# Variants of a minibinder against a flavin reductase-like protein

The target was a flavin reductase-like domain-containing protein from Actinomycetes.

Target sequence: MARLAAPVTVVTAWDAEGRARAFTASAVCSLSADPPLLLVCLARSSRAHEVFTGADRFLVNVLGHEQAAAAQDFAGPDRTAAEASLVPLELGLPGLPDASARFACTGRQVLPGGDHSILTGRLEAVAISDAPPLIHHRRGWHRPVPVS

Starting binder sequence: DAEVTAEVARLKRGLIRDFKRYLRANGLAEERIAPDGTRRFSREDFENPAILAFVNAYQFLLFAGAAIIARRRARRRARQ

Predicted starting complex, target first:
């Protein structure tokens, strides 16, 4: 299946030891308008799986168009430095202050989705900046360079 | 994709404009803007239907709308 254009989205939370953890969502969807709910999909093979199926709240960070380097860092095999750069934001959750948008979620439920887990959450706080979102396309997370 | 990002940004500005208009027309709570220009809403703000509708519309634009915009742009280019 061809991949559709989508915003680059990093999901963040505190682990049981109080360390900031992150994963790049494979899918994010609006689930309900009232109450406002969203869902994110997390691969069961992800090293972050135990953290995020154990955390009761999480922050959905939509990266800004100038955050392609951060997107690569969070998508890579070693996220330690990227996770260390997260700071407390909405509800005290770790997050990216320069993100295009942040959606803070509580009441996390975990539903089975085959080789993924579906994490649902209720929107508790939202931040929307002026920065346009970074849109993922077939050639990766970097913006196309015009060919002249 | 810079073209998709620009169109999302344009539609975002339109949503914000409509939101401010509805708030003024209905005498509702002022828009919450931090000093850095960031708009922040909390759970109590979602009791306001205009704020809830705006947040939901923006979620749709981000998580479903970007793909739709990209597909429409690809189709227009193909009609050259």
């Amino acid at each position: 299946m061809a991949r559709l254009a989508a915003p680059v989205t990093v999901v963040t939370a505190w682990d049981a030891e109080g360390r900031a953890r992150a994963f790049t969502a494979s899918a994010v969807c609006s689930l309900s308008a009232d109450p406002p709910l969203l869902l994110v999909c997390l691969a069961r093979s992800s090293r972050a799986h135990e953290v995020f199926t154990g955390a009761d709240r999480f922050l959905v960070n939509v990266l800004g168009h100038e955050q392609a380097a951060a997107a690569q860092d969070f998508a890579g095999p070693d996220r330690t430095a990227a996770e260390a750069s997260l700071v407390p934001l909405e509800l005290g959750l770790p997050g990216l202050p320069d993100a295009s948008a942040r959606f803070a979620c509580t009441g996390r439920q975990v539903l089975p989705g085959g080789d993924h887990s579906i994490l649902t959450g209720r929107l508790e706080a939202v931040a929307i900046s002026d920065a346009p979102p970074l849109i993922h396309h077939r050639r990766g997370w970097h913006r196309p360079v015009p060919v002249s | 994709d810079a073209e998709v990002t620009a169109e999302v940004a344009r539609l975002k500005r339109g949503l914000i404009r409509d939101f401010k208009r509805y708030l003024r027309a209905n005498g509702l709570a002022e828009e919450r803007i931090a000093p850095d220009g960031t708009r922040r809403f909390s759970r109590e703000d979602f009791e306001n239907p205009a704020i809830l509708a705006f947040v939901n519309a923006y979620q749709f634009l981000l998580f479903a709308g970007a793909a739709i915009i990209a597909r429409r742009r690809a189709r227009r280019r193909a009609r050259q």

All structures here were modeled, and the changes in binding estimated from them have not been tested in the laboratory.

1. The first variant changed binder phenylalanine 63 to glycine. Predicted affinity decreased sharply, and the starting sequence remained the working design. Phe63, in the third helix, had rested against target Pro7, Val28, Val62 and Phe103, whereas the glycine variant could not be placed reliably on the target. Glycine probably left this hydrophobic patch uncovered, and its flexibility may also have weakened the helix.

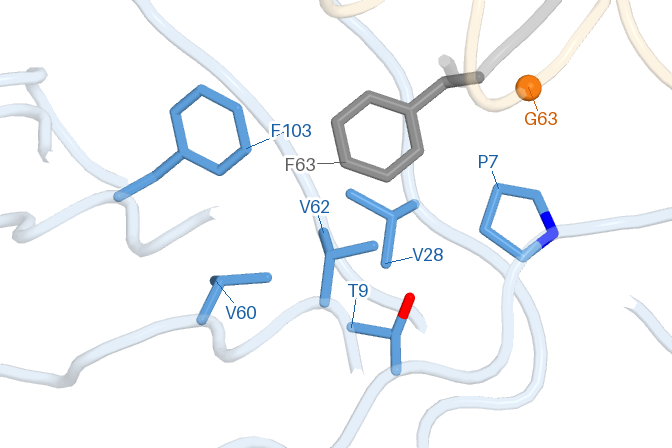
Phenylalanine 63 to glycine near target Pro7, Val28, Val62 and Phe103, with the old side chain in gray, the new residue in orange and the target's residues in blue. Throughout, dashed lines are the polar contacts of just the one model drawn; only those that persist from model to model count as bonds in the text.

2. Alanine 66 to proline, also in the third helix, was computed to be favorable and entered the working design. Ala66 had only grazed target Ala5 and Ile135, while the proline ring settled against both. Binder Lys12 gained packing and a hydrogen bond to the backbone of target Asp130, although binder Asp1, Val4 and Thr5 lost contacts with target Ile135 or Pro133. The closer nonpolar fit may have outweighed those losses.

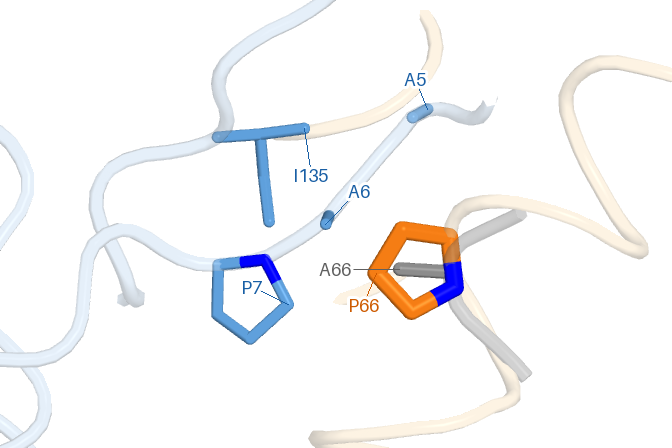
Alanine 66 to proline, with target Ala5, Ala6, Pro7 and Ile135.

3. With leucine 62 to glutamine, computed binding went down steeply, and the mutation was dropped. From the third helix, Leu62 had reached target Val62, Phe103 and Pro133, but glutamine kept only the contact with Val62. Binder Lys12 also lost its hold on target Ser129 and Asp130. A polar amide was probably a poor match for this nonpolar surface, which offered little to replace its hydrogen bonds with water.

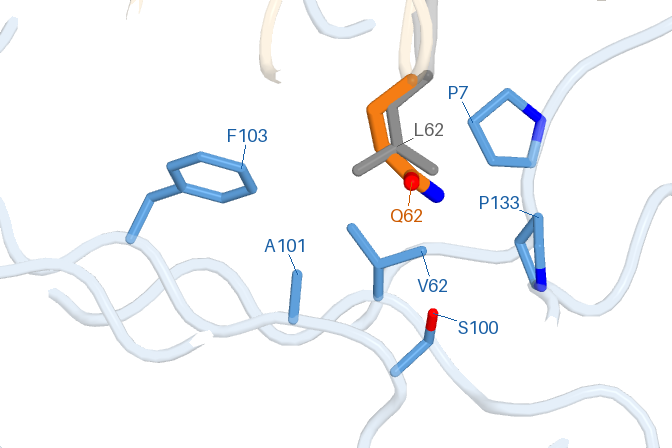
Leucine 62 to glutamine, with target Val62, Phe103 and Pro133.

4. This variant combined threonine 5 to isoleucine, alanine 9 to phenylalanine, arginine 40 to tyrosine and proline 66 to leucine. Predicted affinity was much lower, so none was kept. In the first helix, Thr5 had made only glancing contacts and Ala9 had sat against target Pro132. Arg40, in the binder's strand, had formed a salt bridge with target Glu90, and Pro66 had covered target Ala5 and Ile135. The larger side chains may have crowded the interface, but no dependable model emerged and no single mutation could be blamed.

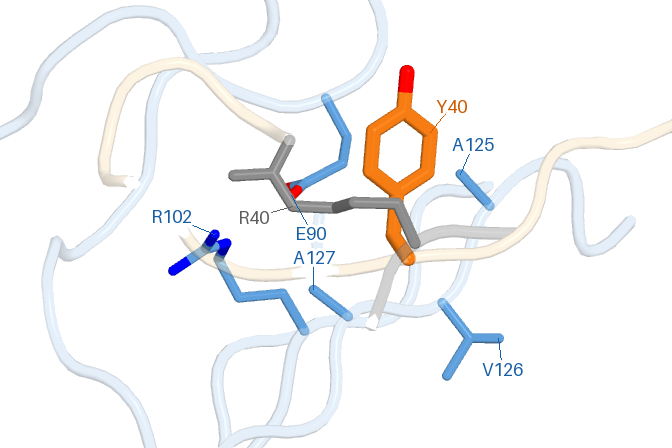
Arginine 40 to tyrosine, with target Glu90, Arg102 and Ala127.

5. Phenylalanine 46 to arginine, in the second helix, was computed to be strongly unfavorable and was discarded. Phe46 had lain against target Leu123 and Glu124. Arginine still touched Leu123 and hydrogen-bonded to its backbone, and binder Asp36 gained a salt bridge with target Arg102. However, binder Leu52 came away from target Asp34 and Pro36, and Lys12 lost its hydrogen bond to target Asp130. The new polar contacts apparently could not make up for putting a charge in a largely hydrophobic site.

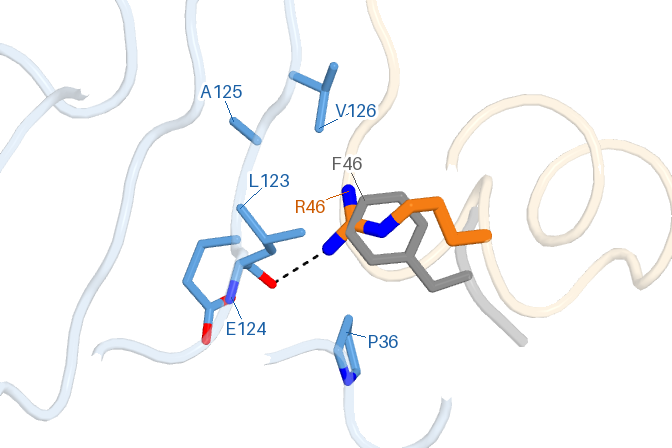
Phenylalanine 46 to arginine, with target Pro36, Leu123, Glu124 and Val126.

6. Mutating arginine 43 to tyrosine decreased predicted affinity, and arginine stayed. This second-helix residue had formed a salt bridge with target Glu124 while lying against the like-charged target Arg122. Tyrosine preserved the packing and backbone hydrogen bond with Glu124 but gave up the salt bridge and the Arg122 contact. Binder Phe41 also stopped packing against target Val126. Either the lost charge or an awkward fit of the ring could have been responsible.

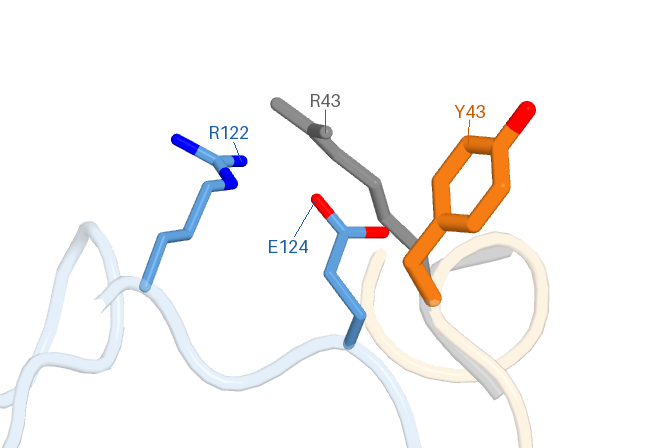
Arginine 43 to tyrosine, with target Arg122 and Glu124.

7. Valine 8 to alanine, serine 42 to valine, leucine 62 to alanine and phenylalanine 63 to valine were tried together. Computed binding went far down, and the working design was unchanged. Ser42, in a loop, had hardly met the target, but Val8 had touched target Pro133, and Leu62 and Phe63 had covered the patch around target Val62 and Phe103. The variant had no trustworthy placement. Shrinking three hydrophobic side chains at once plausibly removed too much packing, though their separate effects were unknown.

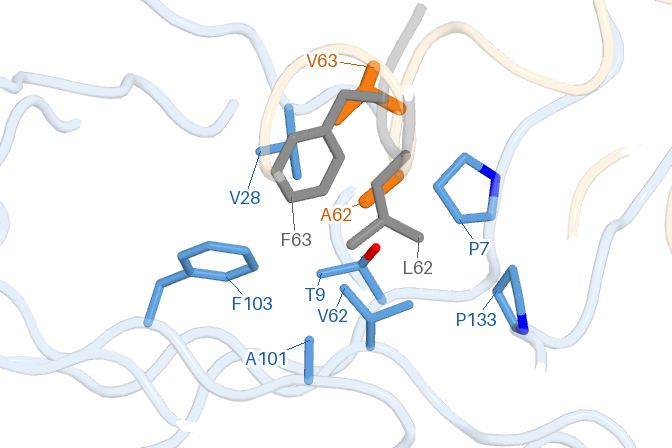
Phenylalanine 63 to valine and leucine 62 to alanine, overlaid on the earlier design's pose, with target Pro7, Val28, Val62, Phe103 and Pro133.

8. Another variant carried threonine 5 to phenylalanine, leucine 62 to valine, phenylalanine 63 to valine and proline 66 to isoleucine. Its predicted affinity was far lower, and it was set aside. The modeled complex was too uncertain to show new contacts. Thr5 had been peripheral, whereas the other three residues had formed much of the third helix's hydrophobic face. Valine and isoleucine branch close to the backbone, so together they may have fitted poorly, with the valines also reaching less far toward target Phe103.

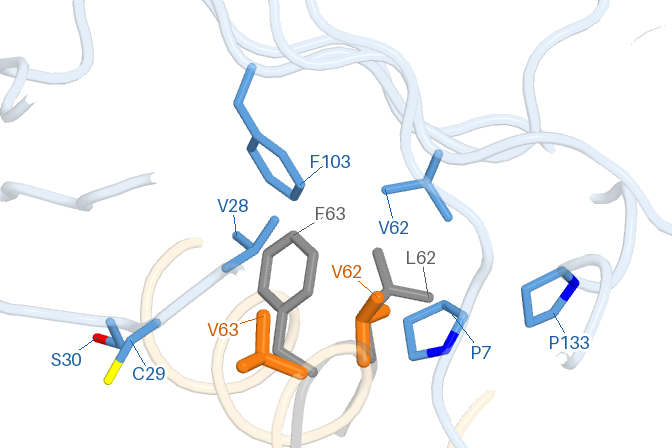
Phenylalanine 63 to valine and leucine 62 to valine, with target Pro7, Val28, Val62, Phe103 and Pro133.

9. Arginine 39 to leucine increased predicted affinity greatly and joined Pro66 in the working design. This strand position kept its backbone hydrogen bond with target Ile128 and lost its salt bridge with target Asp130. The gains appeared elsewhere: binder Ile16 packed against Ile128, which Thr38 ceased to touch, and Lys12 traded its Asp130 contacts for hydrogen bonds with target Ser100. Leucine made no new contact itself, so the benefit may have come indirectly, through better seating of the first helix.

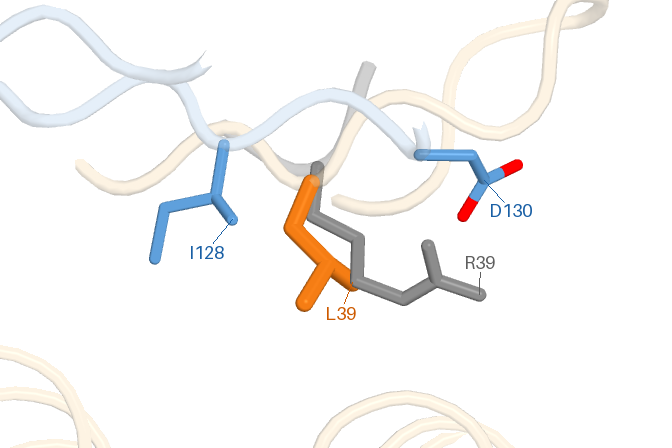
Arginine 39 to leucine, with target Ile128 and Asp130.

10. Lysine 12 to isoleucine, arginine 40 to alanine, arginine 43 to asparagine and phenylalanine 63 to threonine together left predicted affinity about the same and were not adopted. Ile12 exchanged lysine's hydrogen bonds for packing against target Pro133. The salt bridges to target Glu90 and Glu124 disappeared, although Asn43 retained the backbone hydrogen bond, and Thr63 packed against only target Val28. Binder Tyr58 gained contact with target Ala101, while Val8 left Pro133. An aromatic ring at position 63 was evidently dispensable in this combination, though gains may have masked losses.

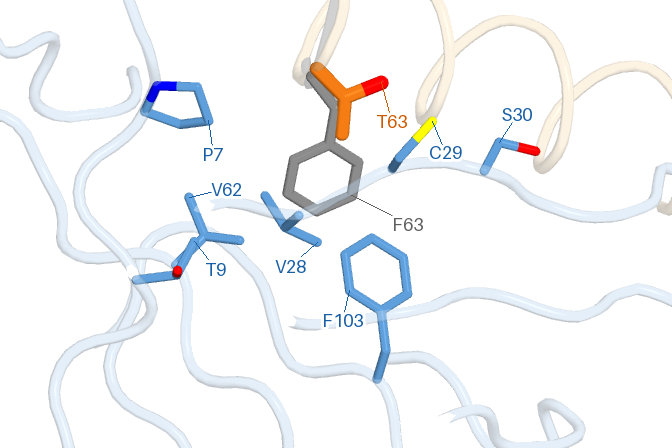
Phenylalanine 63 to threonine, with target Pro7, Val28, Val62 and Phe103.

11. The next variant joined leucine 39 to lysine, phenylalanine 41 to arginine, phenylalanine 46 to methionine and leucine 62 to alanine. It was computed to be highly unfavorable and went no further. Leu39 and Phe41 had paired through their backbones with target Ile128 and Val126, while Phe46 and Leu62 had covered the nonpolar patches around target Leu123 and Phe103. No reliable bound arrangement was found. Added positive charge on the strand and lost bulk at position 62 were both plausible causes.

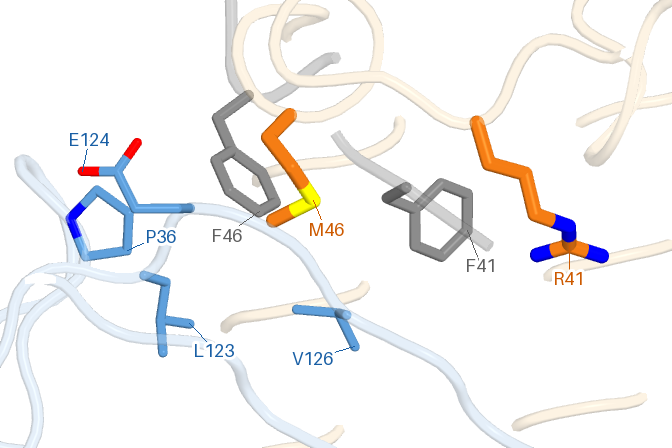
Phenylalanine 46 to methionine and phenylalanine 41 to arginine, overlaid on the earlier design's pose, with target Pro36, Leu123, Glu124 and Val126.

12. After lysine 12 to arginine, lysine 20 to arginine, alanine 29 to glycine and arginine 40 to serine, computed binding held roughly steady, and the working design stood. Arg12 kept lysine's hydrogen bonds, added one to the backbone of target Asp130 and touched target Pro133, which binder Val8 released. Arg20 preserved a salt bridge with Asp130, loop position 29 had no lasting target contact, and Ser40 gave up the bridge to target Glu90. The conservative swaps in the first helix seemed largely to reproduce what the lysines had done.

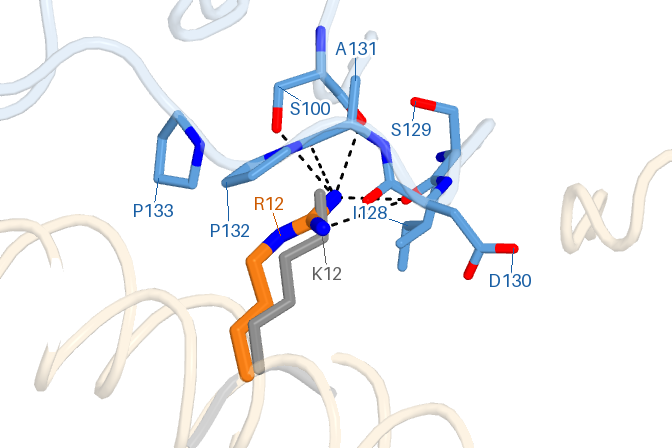
Lysine 12 to arginine, with target Ser100, Ser129, Asp130, Ala131 and Pro133.

13. Arginine 43 to alanine was computed to be about neutral and was not carried forward. Alanine kept the packing and backbone hydrogen bond with target Glu124, losing both the salt bridge and the close approach to target Arg122. Attraction and repulsion may have roughly canceled for arginine. This suggested that tyrosine's earlier penalty owed more to its ring than to the missing charge, although the working design had changed in between.

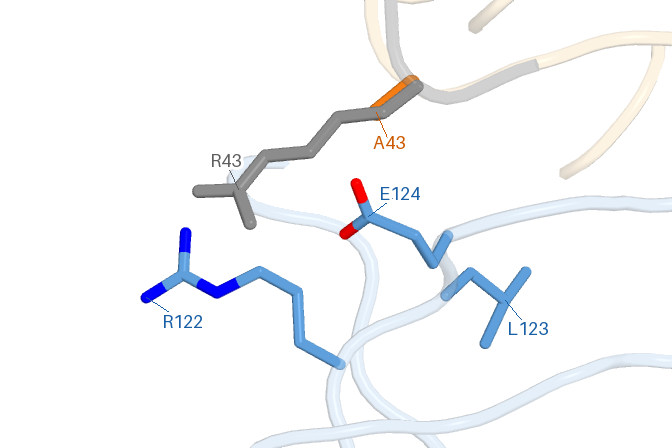
Arginine 43 to alanine, with target Arg122, Leu123 and Glu124.

14. With phenylalanine 63 to tyrosine, predicted affinity was essentially unchanged, so phenylalanine remained. Tyrosine stayed against target Val28 and reached Cys29 in place of Pro7, Val62 and Phe103. The patch appeared able to accommodate the added hydroxyl by letting the ring sit differently.

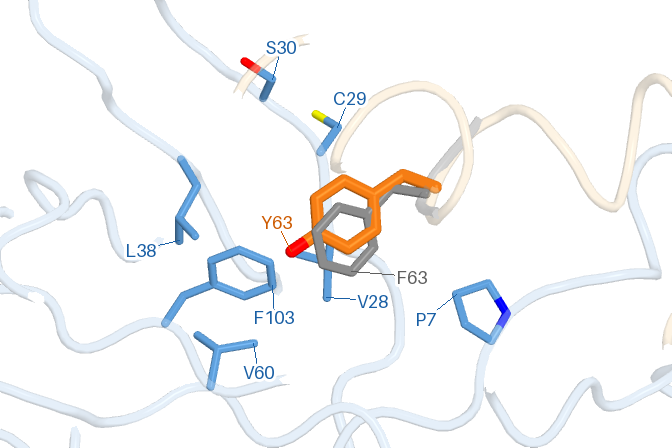
Phenylalanine 63 to tyrosine, with target Pro7, Val28, Cys29 and Phe103.

15. Phenylalanine 19 to methionine, phenylalanine 46 to leucine, tyrosine 58 to isoleucine and glutamine 59 to leucine came as a set. Computed binding went up, and all four entered the working design. In the third helix, Leu59 kept glutamine's contact with target Phe103 and added target Leu38, while Ile58 held target Ile128 but left Phe103. Leu46 retained target Leu123 and Val126 without reaching Pro36 or Glu124, and position 19 made no consistent contact before or after. Binder Val55 gained target Val126, and Leu62 lost target Pro7 and Val62. Replacing an amide with a hydrocarbon at position 59 was a plausible contributor, but no variant isolated it.

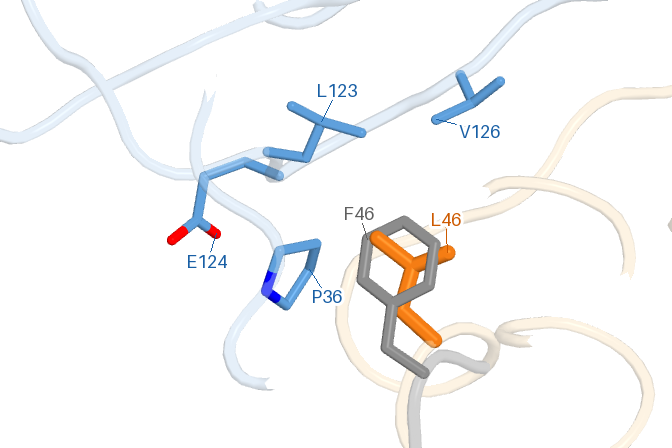
Phenylalanine 46 to leucine, with target Pro36, Leu123, Glu124 and Val126.

16. Phenylalanine 41 to valine made little difference to predicted affinity and was left out. Valine, which suits strands, maintained the backbone hydrogen bond with target Val126 and also packed against it, while binder Leu46 lost its contact with that residue. One contact seemed simply to replace another.

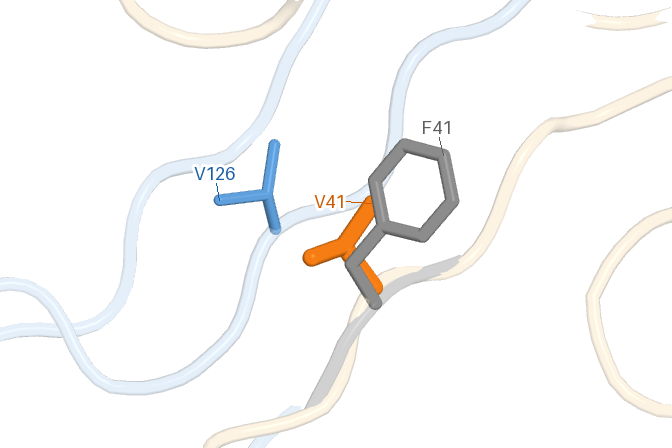
Phenylalanine 41 to valine, with target Val126.

17. For alanine 9 to tryptophan, computed binding was about level with the working design, which kept alanine. Tryptophan still lay against target Pro132 and added a hydrogen bond to the backbone of target Asp130. There was evidently room for a large side chain, but the contacts did not explain why the added bond brought no gain.

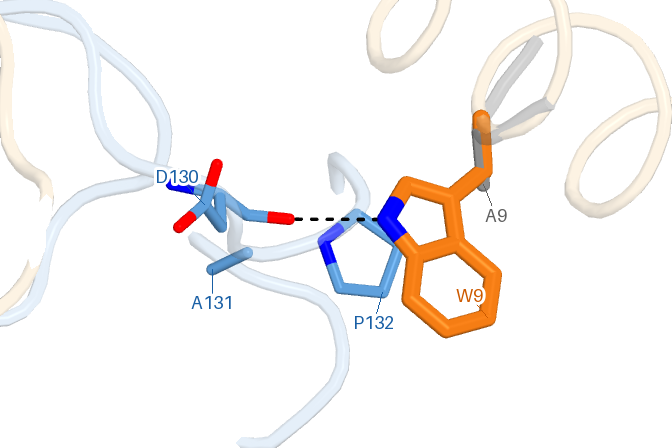
Alanine 9 to tryptophan, with target Asp130, Ala131 and Pro132.

18. Lysine 12 to glutamine, arginine 40 to serine, serine 42 to threonine and isoleucine 58 to methionine gave a similar predicted affinity and were not retained. Gln12 hydrogen-bonded to the backbones of target Ser129 and Ala131 but lost target Ser100. Ser40 removed a positive charge near target Arg102, Thr42 only brushed target Glu124 as serine had, and Met58 still covered target Ile128. Binder Phe41 gained packing against target Val126. Small gains and losses may have balanced.

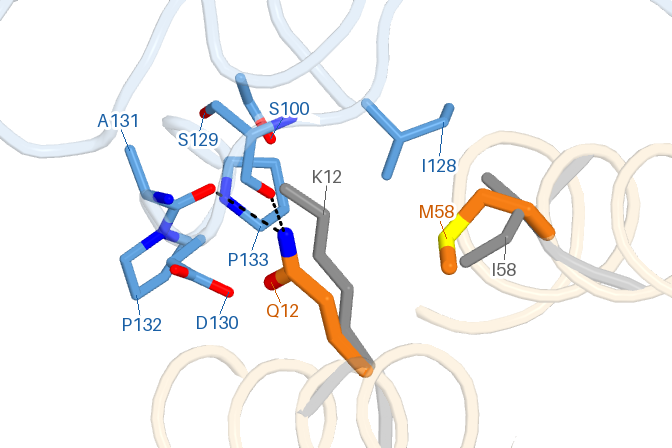
Lysine 12 to glutamine and isoleucine 58 to methionine, with target Ser100, Ile128, Ser129 and Ala131.

The best design overall was variant 15, whose predicted affinity was far higher than that of the starting sequence and whose interface was modeled with confidence. It differed from the start in carrying Met19, Leu39, Leu46, Ile58, Leu59 and Pro66.

Final binder sequence: DAEVTAEVARLKRGLIRDMKRYLRANGLAEERIAPDGTLRFSREDLENPAILAFVNAILFLLFAGPAIIARRRARRRARQ

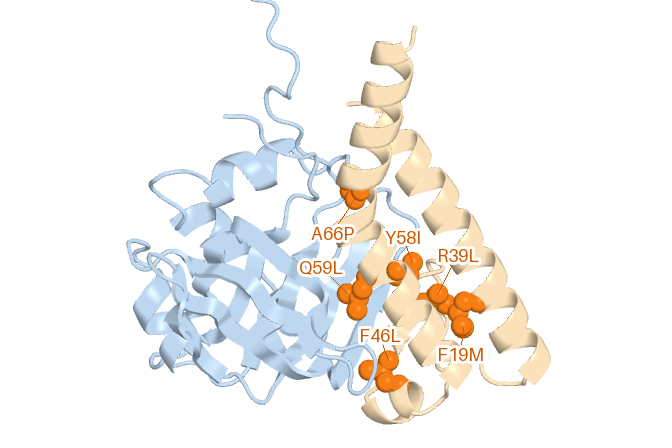
The whole final complex, with the target in pale blue, the binder in pale orange and the side chains that differ from the start as orange spheres.

The predictions favored a binder with a hydrophobic face on its third helix: Ile58 against target Ile128, Leu59 and Leu62 around target Phe103, Phe63 over target Pro7 and Val28, and Pro66 against target Ala5 and Ile135. Leucine was preferred at position 62, where every variant with a replacement fared far worse. Position 63 accepted tyrosine, and threonine in one combination. In the second helix, position 46 was best served by a nonpolar side chain, leucine or phenylalanine, beside target Leu123.

The models also favored backbone pairing of binder positions 39, 41 and 43 with target Ile128, Val126 and Glu124. Leucine was much preferred to arginine at 39, and the salt bridges from positions 39, 40 and 43 appeared dispensable. Binder Lys12 tied the first helix to target Ser100 and the loop around Ser129, though other side chains were tolerated there in combinations. The changes to avoid, by these predictions, were glycine at 63, glutamine at 62, arginine at 46, tyrosine at 43, and shrinking positions 62 and 63 together.